# Nanobody mutations at the interface with a Streptococcus DNA alkylation repair enzyme

Target, a Streptococcus DNA alkylation repair enzyme (possibly one domain): MSLADLLEELEAAKDLEKAGPMEAYMRNQFPFLGIVAPERNALYKKYFPSAKKAKVIDWAFVETCWEKEPREYQYVAANYLKAMQSYLTESDLPNLSVWS

Starting nanobody, numbered sequentially along the chain: QVQLQESGGGVVGPGGSLRLACAFSGRVLFLGDMAWFRQTPGEERDFVAAIDFLGRRTSYGDFVEGRFTITRDNAKNTVNLQMNFLKPEDTADYYCAAEDATKPGEDYDYWGQGTQVTVSS

Predicted structure:
Amino acid sequence: MSLADLLEELEAAKDLEKAGPMEAYMRNQFPFLGIVAPERNALYKKYFPSAKKAKVIDWAFVETCWEKEPREYQYVAANYLKAMQSYLTESDLPNLSVWS
Amino acid sequence: QVQLQESGGGVVGPGGSLRLACAFSGRVLFLGDMAWFRQTPGEERDFVAAIDFLGRRTSYGDFVEGRFTITRDNAKNTVNLQMNFLKPEDTADYYCAAEDATKPGEDYDYWGQGTQVTVSS
């Protein structure tokens, strides 16, 4: 169960009819794939347990998400980092908007 | 517990410039996008500008027409809006907004109380 498979599943689930209302809610300033929060949460439950077994953050995955324009990728990256937060190191913190 | 505070509003003549700042305080795990909106005394809140988590992507409302620039400084926990070539129709209350990227993403999660910009004709 790889994080690359998560992204493939996310992209395969895109729904342009749902994307329109989601984009309108955000004033049409942000593109969306159309994947609503319950569907994203299901992907987190499916893929993040295996990712946590690595006990190290896959920054390549995070950066891949950040480079993509649809908003769902940023939500996936944020929730991945939340799930992996016990593995963040002091050197990682300057590169994040993590508040204390 | 999260607070956004706008500053930098004021009165300026047509063609003038103002720089708005939005300071963030409180505890949130990961902020996502931050944005500026405005609301005229009449009615509706209009989108002005947004900037993503990393400061790499920006978006502007059509009425901005290249006159405003949004920037983000994560080290200072601030988002700024540089407004140039101001017009009387830019008169409004300006609101800062921020998203918590770990939440469902149905709207901006945090809003400031606003700062007034008045462009006298």

All structures and changes in binding described here are predicted, not measured.

## 1. D33I/R57K

For the nanobody in complex with the target, D33I/R57K is predicted to enhance affinity, and it becomes the baseline. In CDR1, D33 forms a salt bridge with target R71. Isoleucine gives that up but still packs against target F30 and R71, and it reaches M26, so this largely nonpolar patch may prefer a hydrophobic partner. In CDR2, K57 loses arginine's hydrogen bonds to the backbone of target E67 and K68. The pose also shifts, and neither mutation can be credited alone.

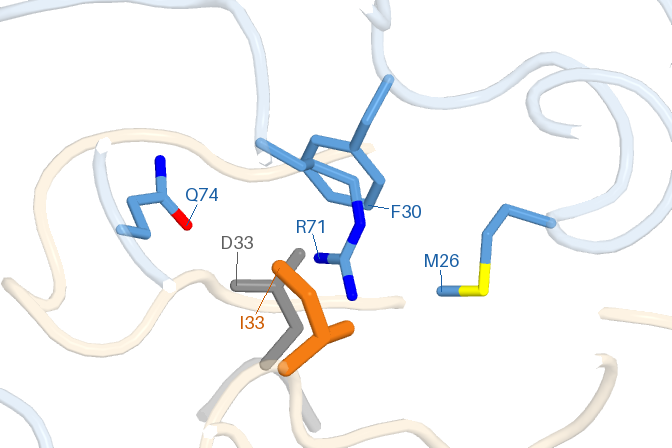
D33I beside target M26, F30, R71 and Q74, with the old side chain gray, the new one orange and target residues blue. Dashes in these pictures mark polar contacts in a single prediction; the discussion ignores those that don't recur across predictions.

## 2. L54I/S59E

Variant L54I/S59E has a predicted affinity similar to the baseline's and is not kept. Both mutations lie in CDR2. Isoleucine covers target W66 as leucine does, while E59 trades serine's hydrogen bond with target Q29 for added packing against target F30.

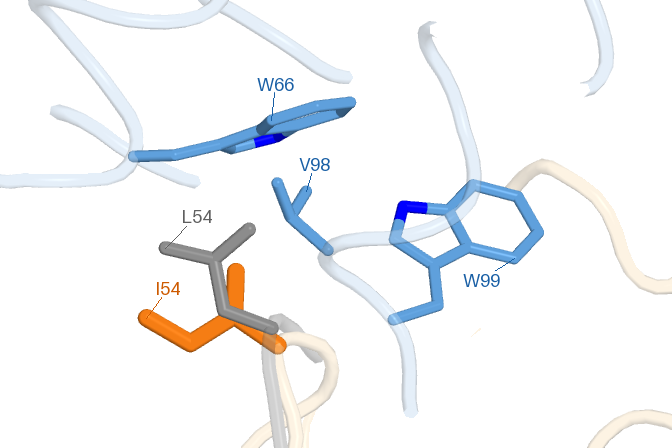
L54I with target W66, V98 and W99.

## 3. L31H/D107R

Under L31H/D107R, predicted affinity holds steady, so the baseline stays. In CDR1, L31 has no stable contact, whereas histidine reaches target W66, A78 and L81. In CDR3, reversing the charge at 107 breaks a salt bridge with target R27 and leaves packing against Y25. Gain and loss may cancel.

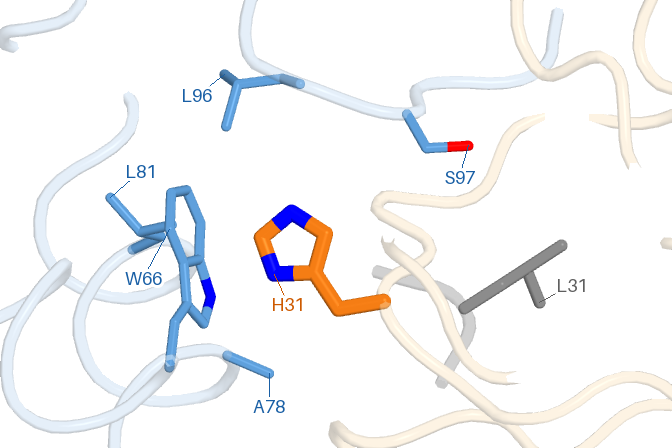
L31H with target W66, A78, L81, L96 and S97.

## 4. I33P/K57R

With I33P/K57R, the nanobody is expected to bind less tightly, and the candidate is dropped. Proline still touches target F30 and R71 but misses M26, and it restricts the backbone. R57 rests against target E69 without recovering its original hydrogen bonds.

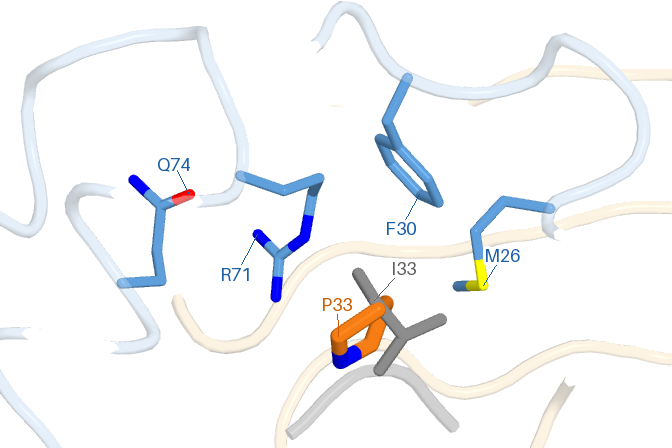
I33P with target M26, F30, R71 and Q74.

## 5. L31V/D107N

In the modelled complex, L31V/D107N is an affinity-neutral change and is set aside. Valine, like leucine, finds no lasting partner. Uncharged N107 exchanges the salt bridge to target R27 for contact with Y25, suggesting that this bridge is dispensable.

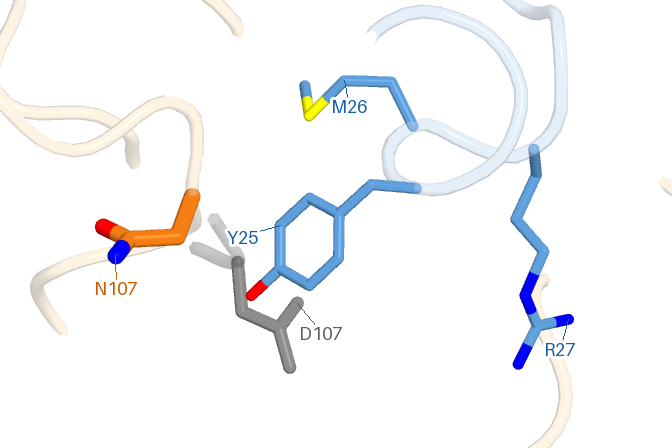
D107N with target Y25, M26 and R27.

## 6. R56K/E99L

Variant R56K/E99L has far lower predicted affinity than the baseline and is discarded. In the baseline, R56 of CDR2 pairs with target E67, while E99 of CDR3 pairs with target R71 and hydrogen-bonds to Y75. Lysine keeps its predecessor's charge, but leucine can make neither polar interaction, making it the likelier cause. No reliable binding pose emerges to check this.

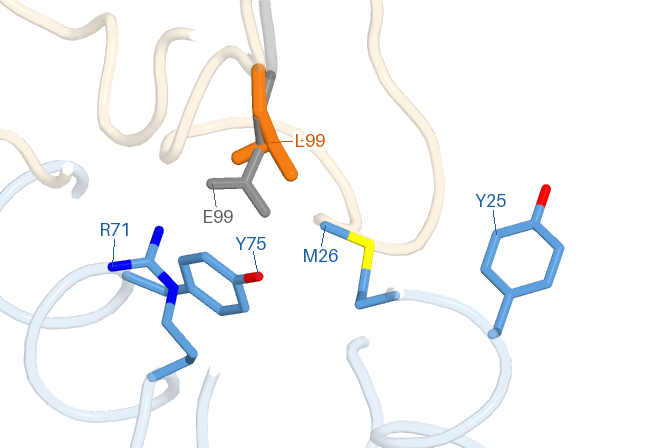
E99L with target Y25, M26, R71 and Y75.

## 7. F30E/S59W

Under F30E/S59W, predicted affinity falls sharply, and the baseline stands. The nanobody's F30, in CDR1, normally lies against target L81 and K82. Glutamate would put a charge on that greasy surface, while tryptophan could crowd target Q29 where serine fits. The model cannot place this candidate with confidence, so both explanations are tentative.

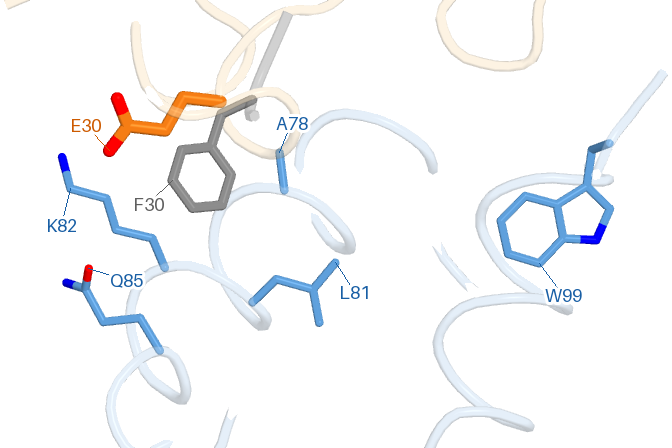
Nanobody F30E with target A78, L81, K82, Q85 and W99.

## 8. G55L/E99P

With G55L/E99P, the nanobody is expected to bind far less tightly, and the pair is rejected. G55 has no stable contact, though its flexibility may help CDR2 turn. Proline removes the carboxylate that engages target R71 and Y75. Both candidates lacking E99 yield no dependable pose, which implicates that residue without isolating it.

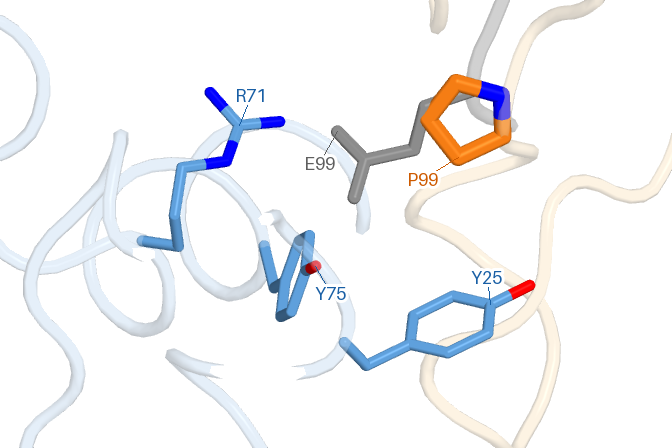
E99P with target Y25, R71 and Y75.

## 9. G105A/E106F

For the bound nanobody, G105A/E106F is computed to be affinity-neutral and is not adopted. Both original CDR3 residues only graze target Y25. Alanine makes no stable contact, while phenylalanine settles against target M22, Y25 and F32. The contacts do not explain why this extra packing brings no gain.

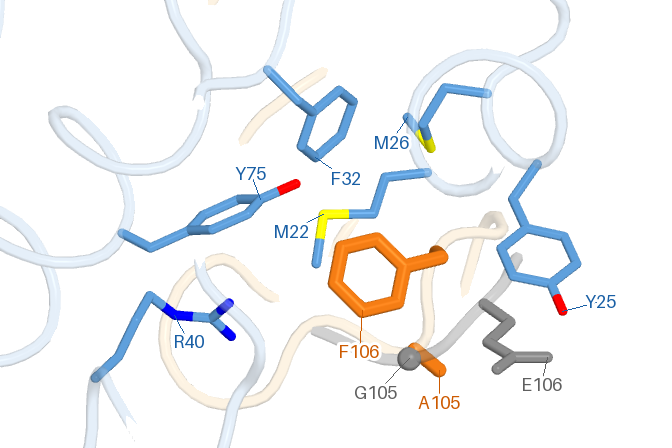
E106F and G105A with target M22, Y25, M26, F32, R40 and Y75.

## 10. A101Y/T102Y

Variant A101Y/T102Y falls below the baseline in predicted affinity and is dropped. In CDR3, Y101 packs against target Q74, Y75 and A78, and takes over the backbone hydrogen bond to target N79 from position 102. Y102 keeps target K82 but loses A78. The pose moves and nanobody F30 leaves target K82, suggesting that two rings are too bulky here.

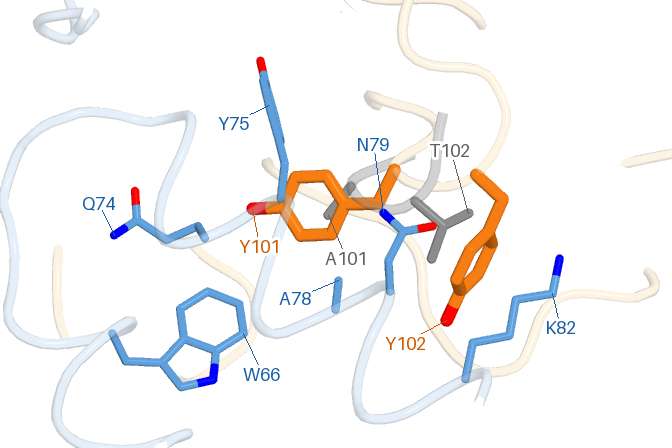
A101Y and T102Y with target W66, Q74, Y75, A78, N79 and K82.

## 11. F30L/I33F

Under F30L/I33F, predicted affinity goes down, so the baseline is retained. L30 touches target A78 instead of L81 and K82, and F33 keeps target F30 and R71 but loses M26. Both positions stay hydrophobic, so shape probably matters too.

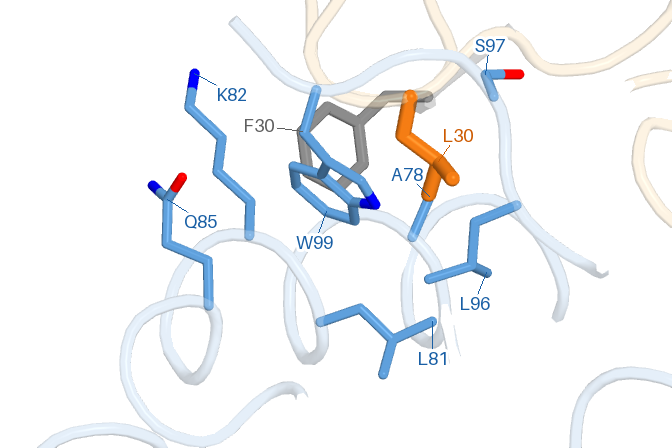
Nanobody F30L with target A78, L81, K82, Q85, L96, S97 and W99.

## 12. K57R/D107F

With K57R/D107F, the nanobody is expected to bind about as tightly, and the baseline is unchanged. Where lysine only brushes target E69, arginine forms a salt bridge. F107 gives up target R27 for packing and a backbone hydrogen bond with Y25. Lost contacts at nanobody F37, S59 and Y108 may offset these gains.

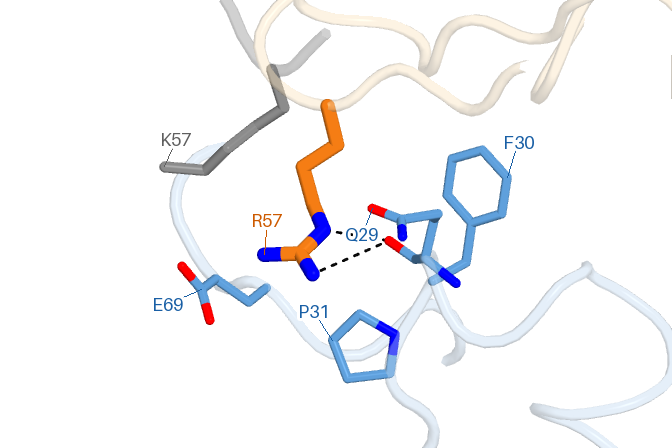
K57R with target Q29, F30, P31 and E69.

## 13. F30L/G55D

In complex with the target, F30L/G55D is predicted to reduce affinity and is discarded. L30 meets target A78, L81 and L96 but not K82, and D55 finds no stable partner. The pose shifts, pulling nanobody F53 off target W66. Both F30L candidates fare worse, hinting that the aromatic ring is useful.

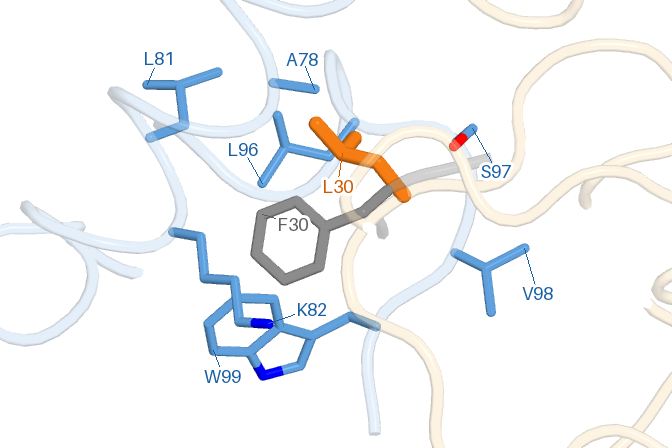
Nanobody F30L with target A78, L81, K82, L96, S97, V98 and W99.

## 14. L54F/E106R

Variant L54F/E106R roughly matches the baseline in predicted affinity and is not kept. Phenylalanine preserves packing on target W66, and R106 lies against target Y25. As the pose adjusts, I33 loses target M26, so that contact alone is unlikely to explain the preferences at position 33.

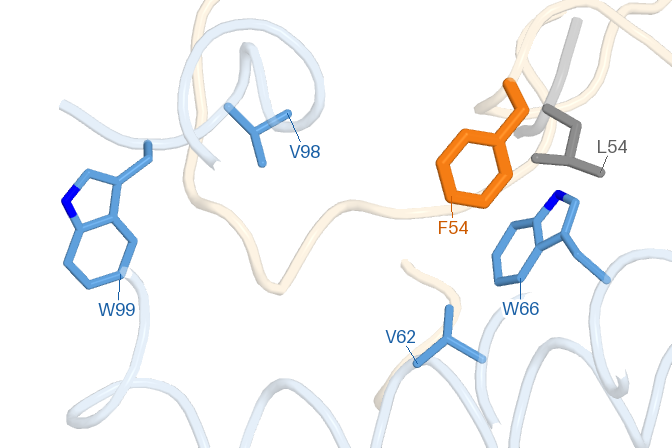
L54F with target V62, W66, V98 and W99.

## 15. I33F/D107I

Under I33F/D107I, predicted affinity declines, and the candidate is dropped. F33 again touches target F30 and R71 without M26, while I107 swaps the bridge to target R27 for packing on Y25. Other replacements of D107 appear in neutral candidates, so suspicion falls on the ring at 33.

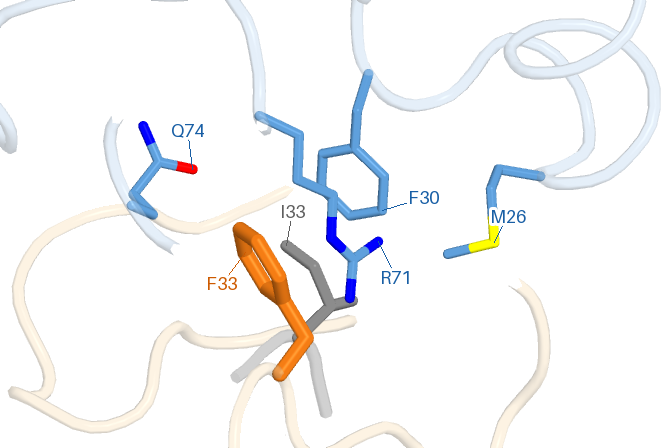
I33F with target M26, F30, R71 and Q74.

## 16. T102L/Y108M

With T102L/Y108M, the nanobody is expected to bind much as before, and the baseline remains. Leucine keeps threonine's contacts with target A78 and K82, and packs against N79 in place of the backbone hydrogen bond. At the end of CDR3, M108 loses tyrosine's contact with target M26 at no evident net cost.

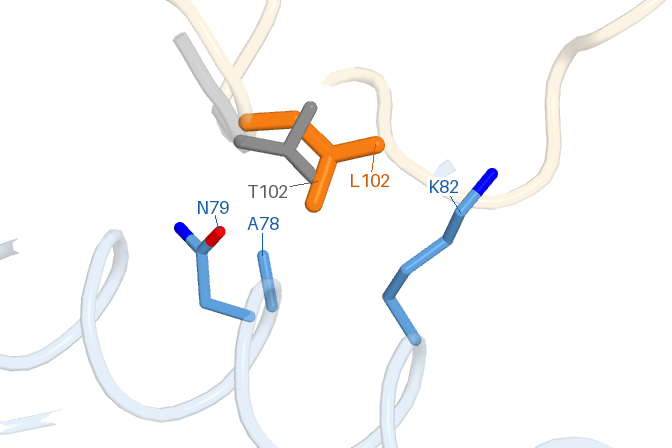
T102L with target A78, N79 and K82.

## 17. L31V/I33Y

For the modelled complex, L31V/I33Y is an affinity-reducing change and is rejected. V31 again has no stable contact. Y33 loses target M26 but gains a hydrogen bond to Q74. Since L31V also occurs in a neutral candidate, tyrosine is the likelier cause, perhaps fitting poorly beside target F30 and R71.

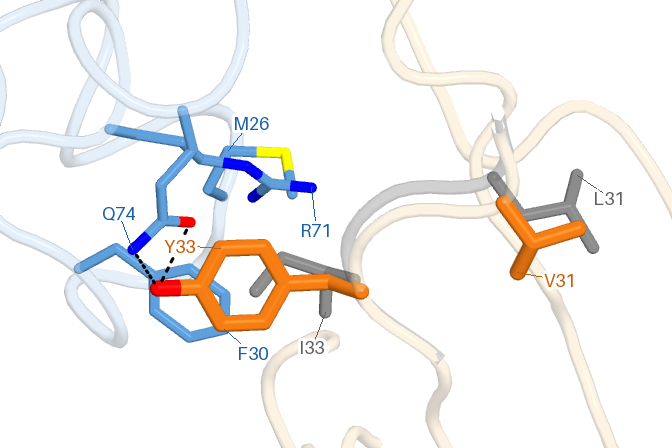
I33Y and L31V with target M26, F30, R71 and Q74.

## 18. K57R/E106P

Variant K57R/E106P has far higher predicted affinity than the baseline and replaces it. R57 packs against target F30 and E69 and hydrogen-bonds to the backbone of E67. P106 packs on target Y25, and its backbone hydrogen-bonds to R27. In the shifted pose, nanobody L29, L54 and Y108 gain contacts with target L88, E67 and Q29, respectively, while I33 leaves target M26. Proline may hold CDR3 in a favorable shape. K57R brings no gain in its other pairings, but the two mutations could act together.

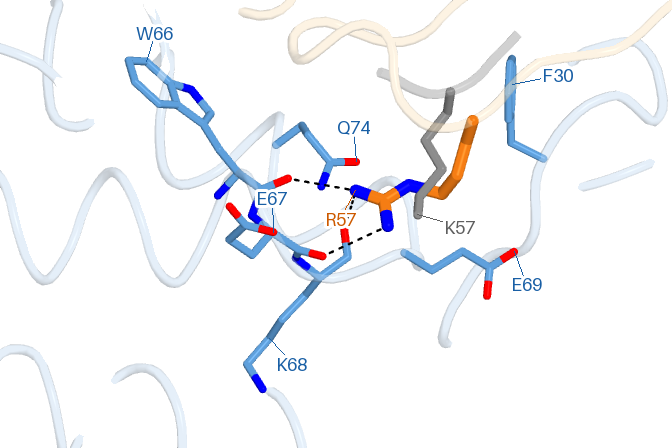
K57R with target F30, W66, E67, K68, E69 and Q74.

## The final design and what the target favors

Candidate 18 is the best overall. With R57 restored, it differs from the start only by D33I/E106P, and it is predicted to bind far more tightly, with a confidently modelled interface.

Final sequence: QVQLQESGGGVVGPGGSLRLACAFSGRVLFLGIMAWFRQTPGEERDFVAAIDFLGRRTSYGDFVEGRFTITRDNAKNTVNLQMNFLKPEDTADYYCAAEDATKPGPDYDYWGQGTQVTVSS

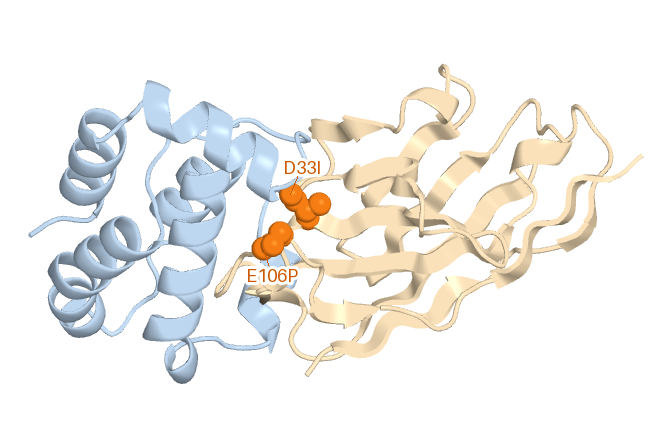
The final complex, with the target pale blue, the nanobody pale orange and side chains that differ from the start as orange spheres.

The predictions favor a hydrophobic CDR1, with phenylalanine at 30 against target L81 and K82, and isoleucine at 33 against target F30 and R71. In CDR2, they favor nonpolar side chains at 53 and 54 over target W66, with some latitude at 54, and arginines at 56 and 57 near target E67 and E69. In CDR3, they favor glutamate at 99 to pair with target R71, a modest side chain at 102 against target A78 and K82, and proline at 106 beside target Y25, at least alongside R57. Positions 31 and 107 appear tolerant.

The predictions argue against replacing nanobody F30 or E99, putting proline or an aromatic ring at 33, and placing tyrosines at both 101 and 102. Large residues at 55 and 59 are also suspect. Every candidate carries two mutations, so these preferences remain inferences.